The target is a ribosomal protein S18 acetylase RimI-like enzyme from Armatimonas, or possibly one domain of it: MTIRDARPDEAGRIYAITRSAFLEYASDVPPPSALFETEAEVVKELAAGNHHALLAERDGKALGCVRYELDRRGLHFFRLAVLPSARRQGVAKALLARLEEVGRAHEKSRLWCHVRPKVSRNVALYESVGYALNGEDVMVRNGFVIPVGVMEKWL

The starting design is an 86-residue minibinder: SSFEENVRELRKYLSTFIGIRGYLAARGMKEDVKILSKAIKDLEEILGNRVDKLSDEEFKELLDKFKFVLEKILRRHPKIVVDKEN

The two are predicted to dock like this:
């Protein structure tokens, strides 16, 4: 298994992997925001350099991906996606480990993400690699305001 | 189509501003509430009365305007997140 930077021209591939990984959660409350993005939005943000993506592969086949951005708050990652067929193979942990390397290379001391508060399936994964739930933000969707948890790891 | 995508994006700004305004109003943020109320009123007028008459260039100008309003509000209120969770 290899983890690499996705090229901006791979935005369609990042979109497809993300959508495939999140489709089974369409009945979550709230449903994942990944299901409401468009390919055009992903193309735009990667081409502009506003977002970056990591791709996990084996023998040229995708296993998963994650997107991130770098700012004064640290490395913010989102839409950590593992294809159903690639689960239980350490793909998510490998992507999170590479995000730490990226954060260190850019002199960030904090990695963080948002999690939906009543959807806890990934909290144990993040905790197992040193993240802690520490704080709450608000997510605005379709005219509603929904609390979201902040998970963070200090390097 | 380009038109349908632009209308969808304007409607997304409208729903986003309504949500943020409600959140900020509950916290007494009067100046930002006024800014958002004006943007909401502008969006409602555009979507109700003008959208069929807009050129592609006019759509771009409006989308840039509302993007600027949103970015200004989000910079002032870092706890507000728009659609980036795991």
């Amino acid at each position: 298994m290899t983890i690499r930077d996705a090229r901006p021209d791979e935005a369609g591939r990042i979109y497809a992997i993300t959508r495939s990984a999140f489709l089974e959660y369409a009945s979550d409350v709230p449903p994942p925001s990944a299901l409401f993005e468009t390919e055009a939005e992903v193309v735009k943000e990667l081409a502009a350099g506003n977002h970056h993506a990591l791709l996990a592969e084996r023998d040229g086949k995708a296993l998963g991906c994650v997107r991130y951005e770098l700012d004064r708050r640290g490395l913010h990652f989102f839409r950590l996606a593992v294809l159903p067929s690639a689960r239980r193979q350490g793909v998510a942990k490998a992507l999170l480990a590479r995000l730490e390397e990226v954060g260190r290379a850019h002199e960030k001391s904090r990695l963080w993400c948002h999690v939906r508060p009543k959807v806890s399936r990934n909290v144990a994964l993040y905790e197992s690699v040193g993240y802690a739930l520490n704080g709450e933000d608000v997510m605005v969707r379709n005219g509603f305001v929904i609390p979201v948890g902040v998970m963070e790891k200090w390097l | 189509s380009s038109f349908e995508e632009n209308v969808r994006e304007l409607r997304k700004y409208l729903s986003t501003f309504i949500g943020i305004r409600g959140y900020l109003a509950a916290r007494g943020m009067k100046e930002d509430v006024k800014i958002l109320s004006k943007a909401i009123k502008d969006l409602e007028e555009i979507l109700g009365n003008r959208v069929d008459k807009l050129s592609d260039e006019e759509f771009k100008e409006l989308l840039d305007k509302f993007k600027f309003v949103l970015e200004k509000i989000l910079r002032r209120h870092p706890k507000i997140v728009v659609d980036k969770e795991n």

The site combines a target strand running from Glu136 to Arg141, a neighbouring pocket bordered by Ser33, Glu69, Phe78, His114 and Arg116, and a helix bearing Ala40, Glu41 and Lys44. The binder pairs a short strand with the target's and places its tail, Asp83 to Asn86, in the pocket. All structures and binding changes described here are computed, not measured in a laboratory.

## Step 1: positions 20, 23 and 79

The binder receives leucine in place of Ile20, phenylalanine in place of Tyr23 and isoleucine in place of Lys79. Ile20 and Tyr23 cover target valines, while Lys79 hydrogen-bonds to the target strand and forms a salt bridge with its Asp137. Compared with the starting design, the variant shows a large loss of predicted affinity. No reliable binding arrangement emerges, so contacts cannot explain the loss.

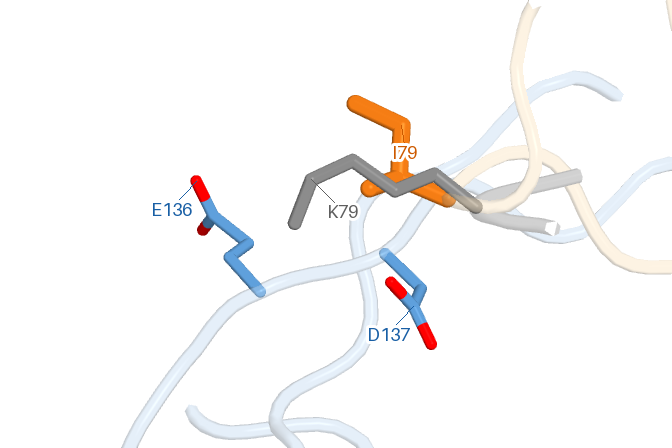
Isoleucine (orange) in place of Lys79 (gray), with target Glu136 and Asp137 (blue). Throughout, dashed lines are the polar contacts of just the one model drawn; the text counts only contacts that most of the models share.

## Step 2: position 75

Aspartate goes in place of Arg75, which has no lasting contact with the target. This binder is predicted to stick about as well as the starting design, which is retained. The aspartate also finds no steady partner, probably explaining the indifference.

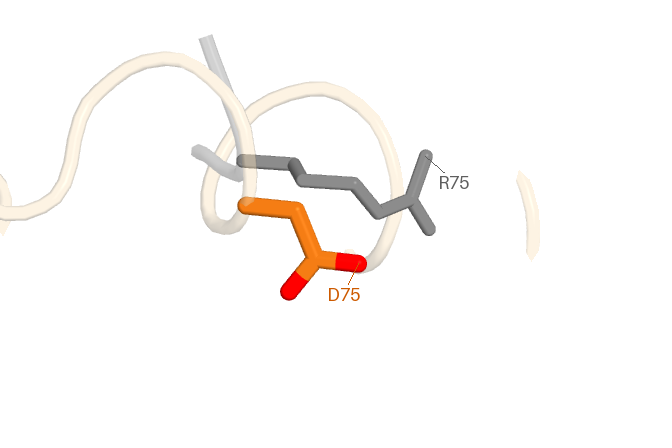
Aspartate in place of Arg75, with no target residue close enough to draw.

## Step 3: position 81

The swap is alanine in place of Val81, a strand residue lying against target His114 and Asp137. With it, the complex is expected to be more stable, and this becomes the best design so far. Alanine keeps the backbone hydrogen bonds to target Val138 and Val140 and touches Met139. Elsewhere, target Lys44 trades the nearby like charge of binder Lys67 for a salt bridge with binder Glu9. A smaller side chain may let the paired strands settle more comfortably.

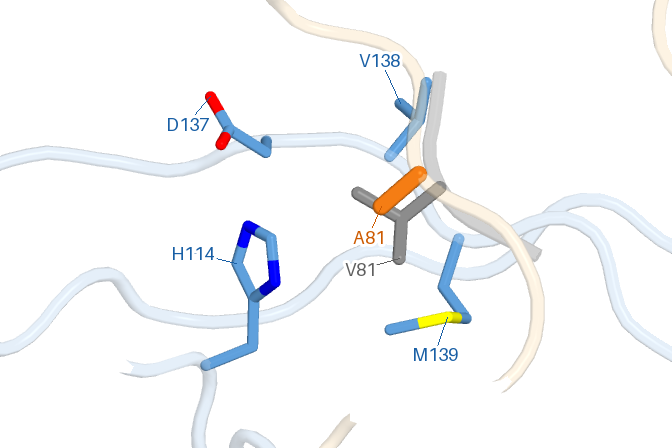
Alanine in place of Val81, with target His114, Asp137, Val138 and Met139.

## Step 4: positions 8, 63 and 75

This step puts histidine in place of Arg8 and aspartate in place of both Leu63 and Arg75. Only Arg8 steadily touches the target, at Thr38. Against the best design so far, the variant gains predicted affinity, and all three swaps are carried forward. His8 keeps Thr38 and hydrogen-bonds to target Glu41, while Asp63 and Asp75 form salt bridges with target Lys44 and Arg72, respectively. Better polar pairing is a likely cause, though no swap can be credited alone.

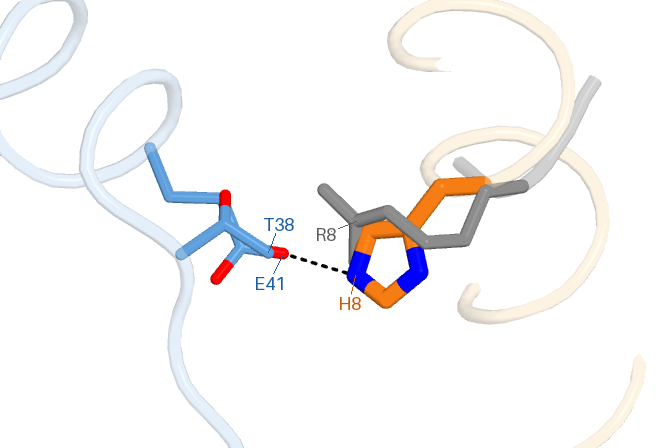
Histidine in place of Arg8, with target Thr38 and Glu41.

## Step 5: position 74

Lysine goes in place of Leu74, a helix residue without a steady target partner. The binder is predicted to stick far worse, and leucine stays. Lysine finds no partner either, and binder Ile20 and Asp83 lose contact with target Val140. The effect may be indirect, with the new charge disturbing the binder's own packing.

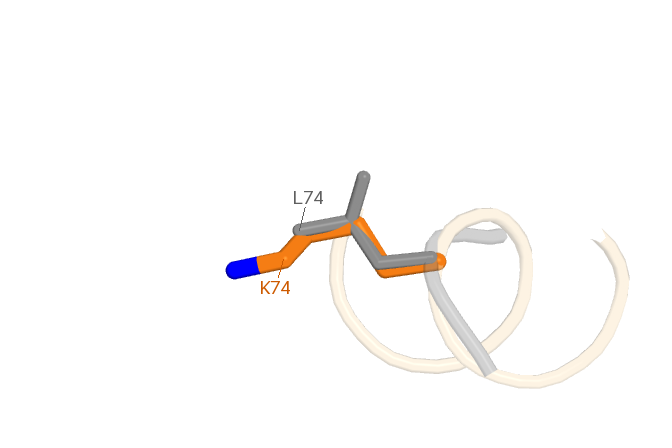
Lysine in place of Leu74, with no target residue near enough to show.

## Step 6: position 84

The tail takes arginine in place of Lys84, which forms a salt bridge with target Glu69 and rests against His76 and Phe78. The modelled complex is less stable, so the swap is dropped. Arginine keeps Glu69 and Phe78 but exchanges His76 for His51. Since the charge is conserved, its bulkier tip probably fits less well.

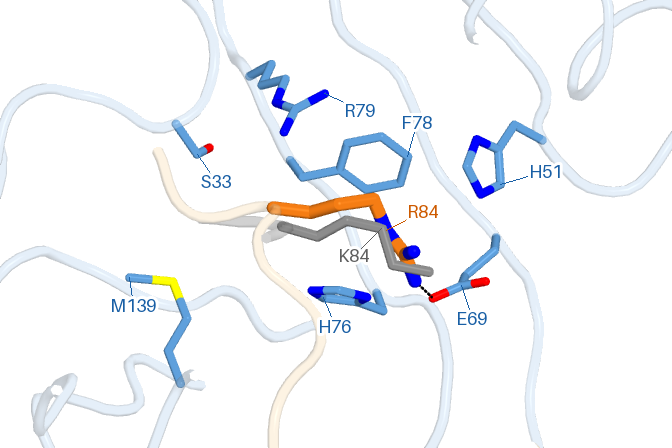
Arginine in place of Lys84, with target His51, Glu69, His76 and Phe78.

## Step 7: position 81

Glutamate goes in place of Ala81, whose backbone pairs with target Val138 and Val140. Predicted affinity falls far below that of the best design so far, and alanine remains. The pairing survives, but glutamate lies against target His114 and Met139, close to Glu69. Repulsion between the acids, perhaps with crowding, is the likely cost.

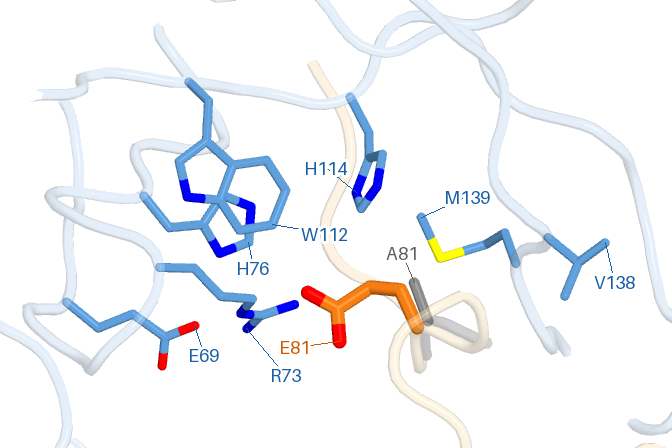
Glutamate in place of Ala81, with target Glu69, His114 and Met139.

## Step 8: positions 5, 19 and 56

The swaps are aspartate in place of Glu5, alanine in place of Gly19 and glutamate in place of Asp56. Glu5 touches target Ala40, Gly19 grazes Val140, Gly143 and Val145, and Asp56 has no steady partner. This binder is predicted to stick better and becomes the best design so far. Asp5 keeps Ala40, Ala19 sits against target Gly143, and Glu56 stays unengaged. Alanine may fill a small gap and steady its helix, but its contribution is not isolated.

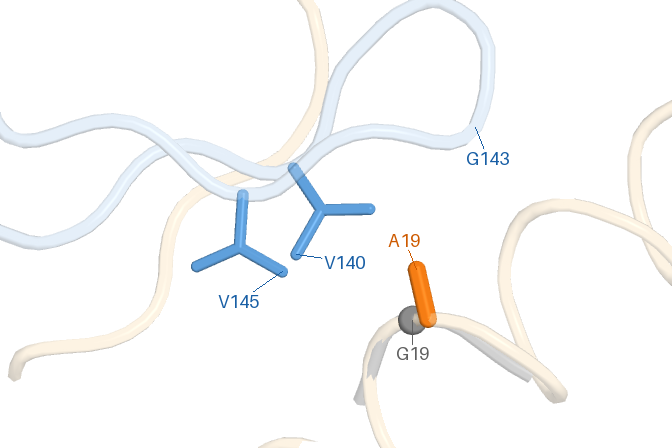
Alanine in place of Gly19, with target Val140, Gly143 and Val145.

## Step 9: positions 23, 85 and 86

The binder takes isoleucine in place of Tyr23, tyrosine in place of Glu85 and aspartate in place of Asn86. Tyr23 covers target Val138 and Val145. Glu85 hydrogen-bonds to target Ser33 and pairs with Arg141, while Asn86 hydrogen-bonds to target Tyr126 and the backbone of Arg79, Leu80 and His114. The complex is expected to be far less stable, and the swaps are discarded. Ile23 keeps only Val145, and both tail residues shift toward target Glu37. Losing the pocket's polar network probably matters, whichever swap causes it.

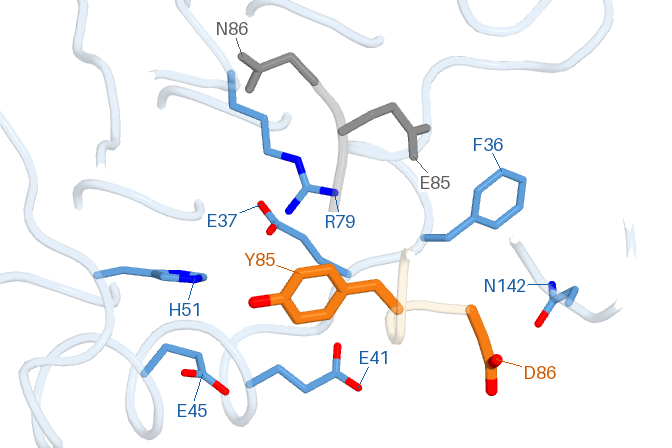
Tyrosine in place of Glu85 and aspartate in place of Asn86, with the old binder laid onto the new pose near target Phe36, Glu37, Glu41 and Arg79.

## Step 10: position 23

Methionine goes in place of Tyr23, over target Val138 and Val145. Predicted affinity is essentially unchanged, and tyrosine is kept. Methionine touches the same valines, suggesting that hydrophobic cover matters more here than an aromatic ring.

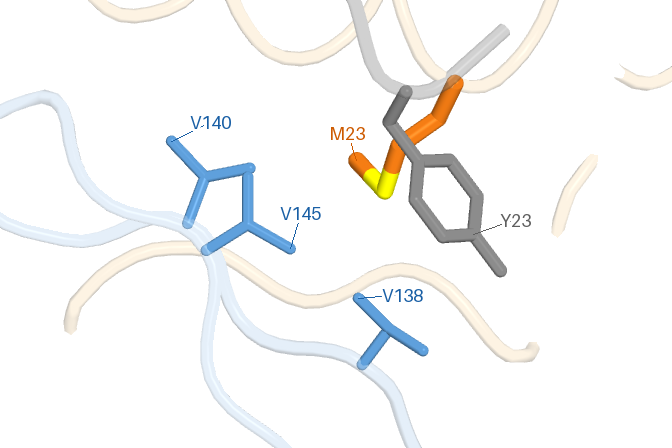
Methionine in place of Tyr23, with target Val138, Val140 and Val145.

## Step 11: positions 5, 16 and 84

This step puts methionine in place of Asp5, phenylalanine in place of Thr16 and tryptophan in place of Lys84. On the target, Asp5 touches Ala40, Thr16 brushes Val140, and Lys84 engages Glu69 and Phe78. The binder is predicted to stick far worse and is set aside. It cannot be placed with confidence, so crowding by the larger side chains is only a guess.

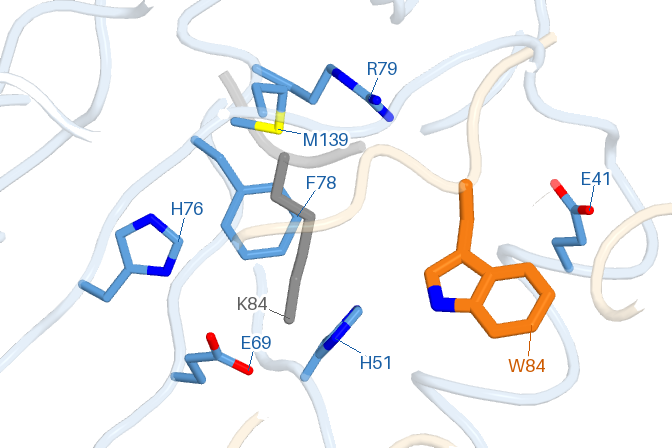
Tryptophan in place of Lys84, laid onto the earlier design's pose near target Glu69, His76 and Phe78.

## Step 12: position 85

Histidine goes in place of Glu85, which bonds to target Ser33 and Arg141 and lies against His114 and Arg116. The computed complex is far less stable, so glutamate stays. Histidine makes only a backbone hydrogen bond to target Arg79, and binder Asp5 and His8 lose their contacts. An acid beside the target's arginines apparently helps seat the whole binder.

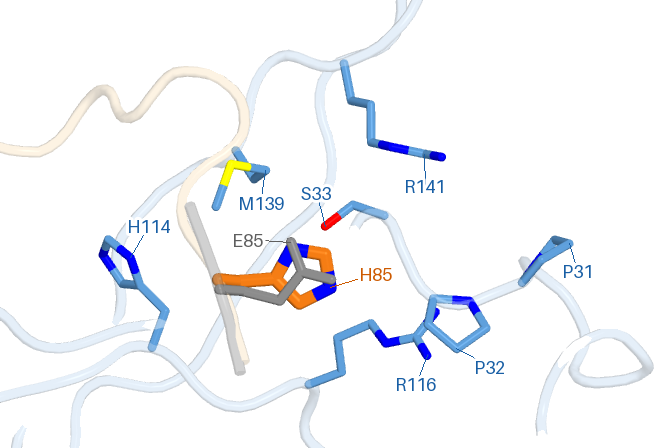
Histidine in place of Glu85, with target Ser33, His114, Arg116 and Arg141.

## Step 13: positions 23, 83 and 84

The swaps are arginine in place of Tyr23, glycine in place of Asp83 and tyrosine in place of Lys84. Tyr23 covers the target valines, Asp83 bonds through its backbone to target Ser33, Arg79 and Val140, and Lys84 pairs with Glu69. The variant shows a large loss of predicted affinity and is dropped. Without a dependable model of this complex, the cause stays unresolved.

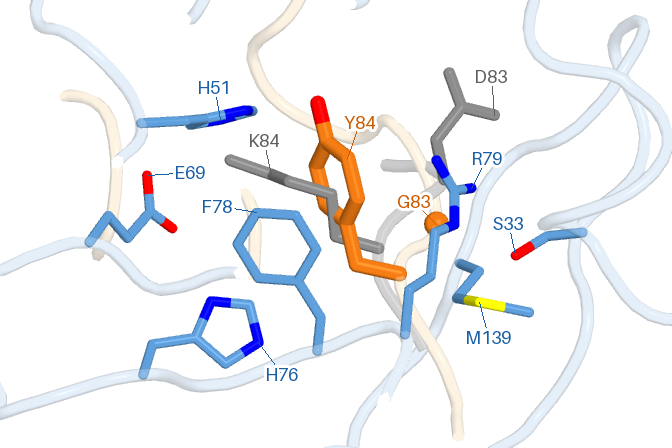
Tyrosine in place of Lys84 and glycine in place of Asp83, with target Ser33, Glu69, Phe78 and Arg79.

## Step 14: positions 84, 85 and 86

The tail receives histidine in place of Lys84, glutamine in place of Glu85 and tyrosine in place of Asn86. The old residues' target partners include Glu69, Arg141 and Tyr126, respectively. This binder is predicted to stick far worse, and the earlier tail remains. His84 hydrogen-bonds to Glu69, Gln85 leans on Arg79, and Tyr86 lies against His114, Arg116 and Met139. The new packing seemingly cannot replace the lost salt bridges and hydrogen bonds.

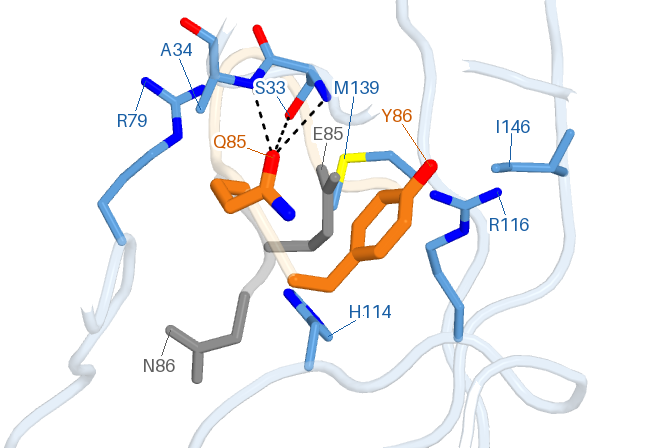
Tyrosine in place of Asn86 and glutamine in place of Glu85, with target Arg79, His114, Arg116 and Met139.

## Step 15: positions 63, 82 and 84

Lysine goes in place of Asp63, tyrosine in place of Val82 and glutamine in place of Lys84. Asp63 and Lys84 pair with target Lys44 and Glu69, while Val82 skims Met139 and Val140. The complex is expected to be far less stable, and no swap is kept. Lys63 has no steady partner, Tyr82 only grazes Val140, and Gln84 hydrogen-bonds to target His51. The broken charge pairs plausibly contribute, though their effects cannot be separated.

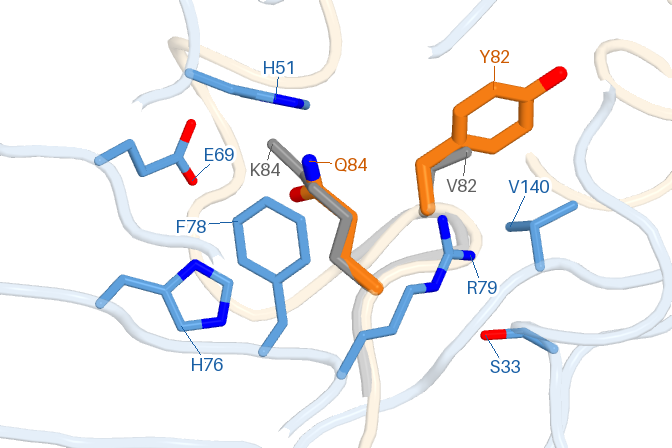
Glutamine in place of Lys84 and tyrosine in place of Val82, with target His51, Glu69, Phe78 and Val140.

## Step 16: positions 63, 80 and 85

The binder takes serine in place of Asp63 and methionine in place of both Ile80 and Glu85. The acids pair with target Lys44 and Arg141, while Ile80 lightly touches Val138 and Val140. Predicted affinity drops sharply from the best design so far, which stands. Ser63 hydrogen-bonds to Lys44, Met80 settles on the valines, and Met85 lies against target His114 and Arg116. Added hydrophobic contact probably fails to repay the missing salt bridges.

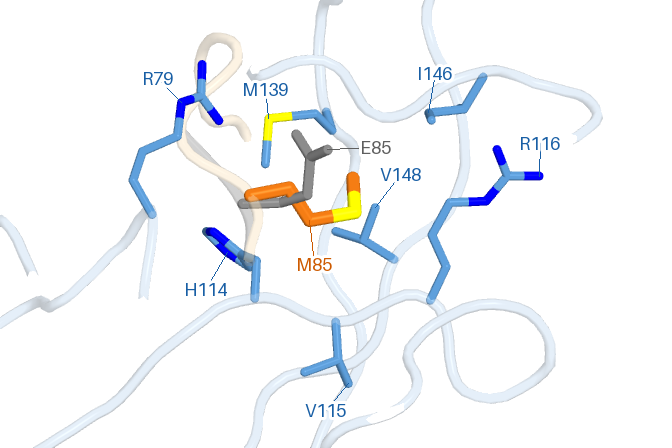
Methionine in place of Glu85, with target Arg79, His114, Arg116 and Met139.

## What the predictions favor

The best design overall combines the swaps of steps 3, 4 and 8 and is predicted to bind far better than the start, with a confidently modelled interface: SSFEDNVHELRKYLSTFIAIRGYLAARGMKEDVKILSKAIKDLEEILGNRVDKLSEEEFKELDDKFKFVLEKILDRHPKIAVDKEN

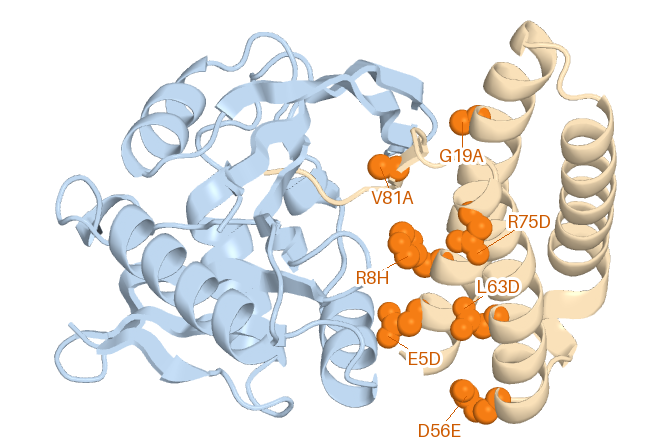
The final complex, with the target pale blue, the binder pale orange and side chains that differ from the start as orange spheres.

The predictions favor a binder anchored by its strand and polar tail. Binder positions 79, 81 and 83 pair through the backbone with target Val138 and Val140, and small alanine suits position 81 better than valine or glutamate. Position 84 favors lysine, even over arginine, against target Glu69, and position 85 favors glutamate toward Ser33 and Arg141. Binder Asn86 appears well matched to the pocket's hydrogen-bonding groups, although it is never changed alone.

Around this anchor, the favored design covers the target's valines with Ile20 and either tyrosine or methionine at position 23, and sets Ala19 against target Gly143. Binder His8 and Lys12 meet target Glu41, while binder Glu9 and Asp63 meet target Lys44, though their individual worth is untested. The predictions argue against an acid at position 81, lysine in place of Leu74, and trading the tail's charges and hydrogen bonds for bulk.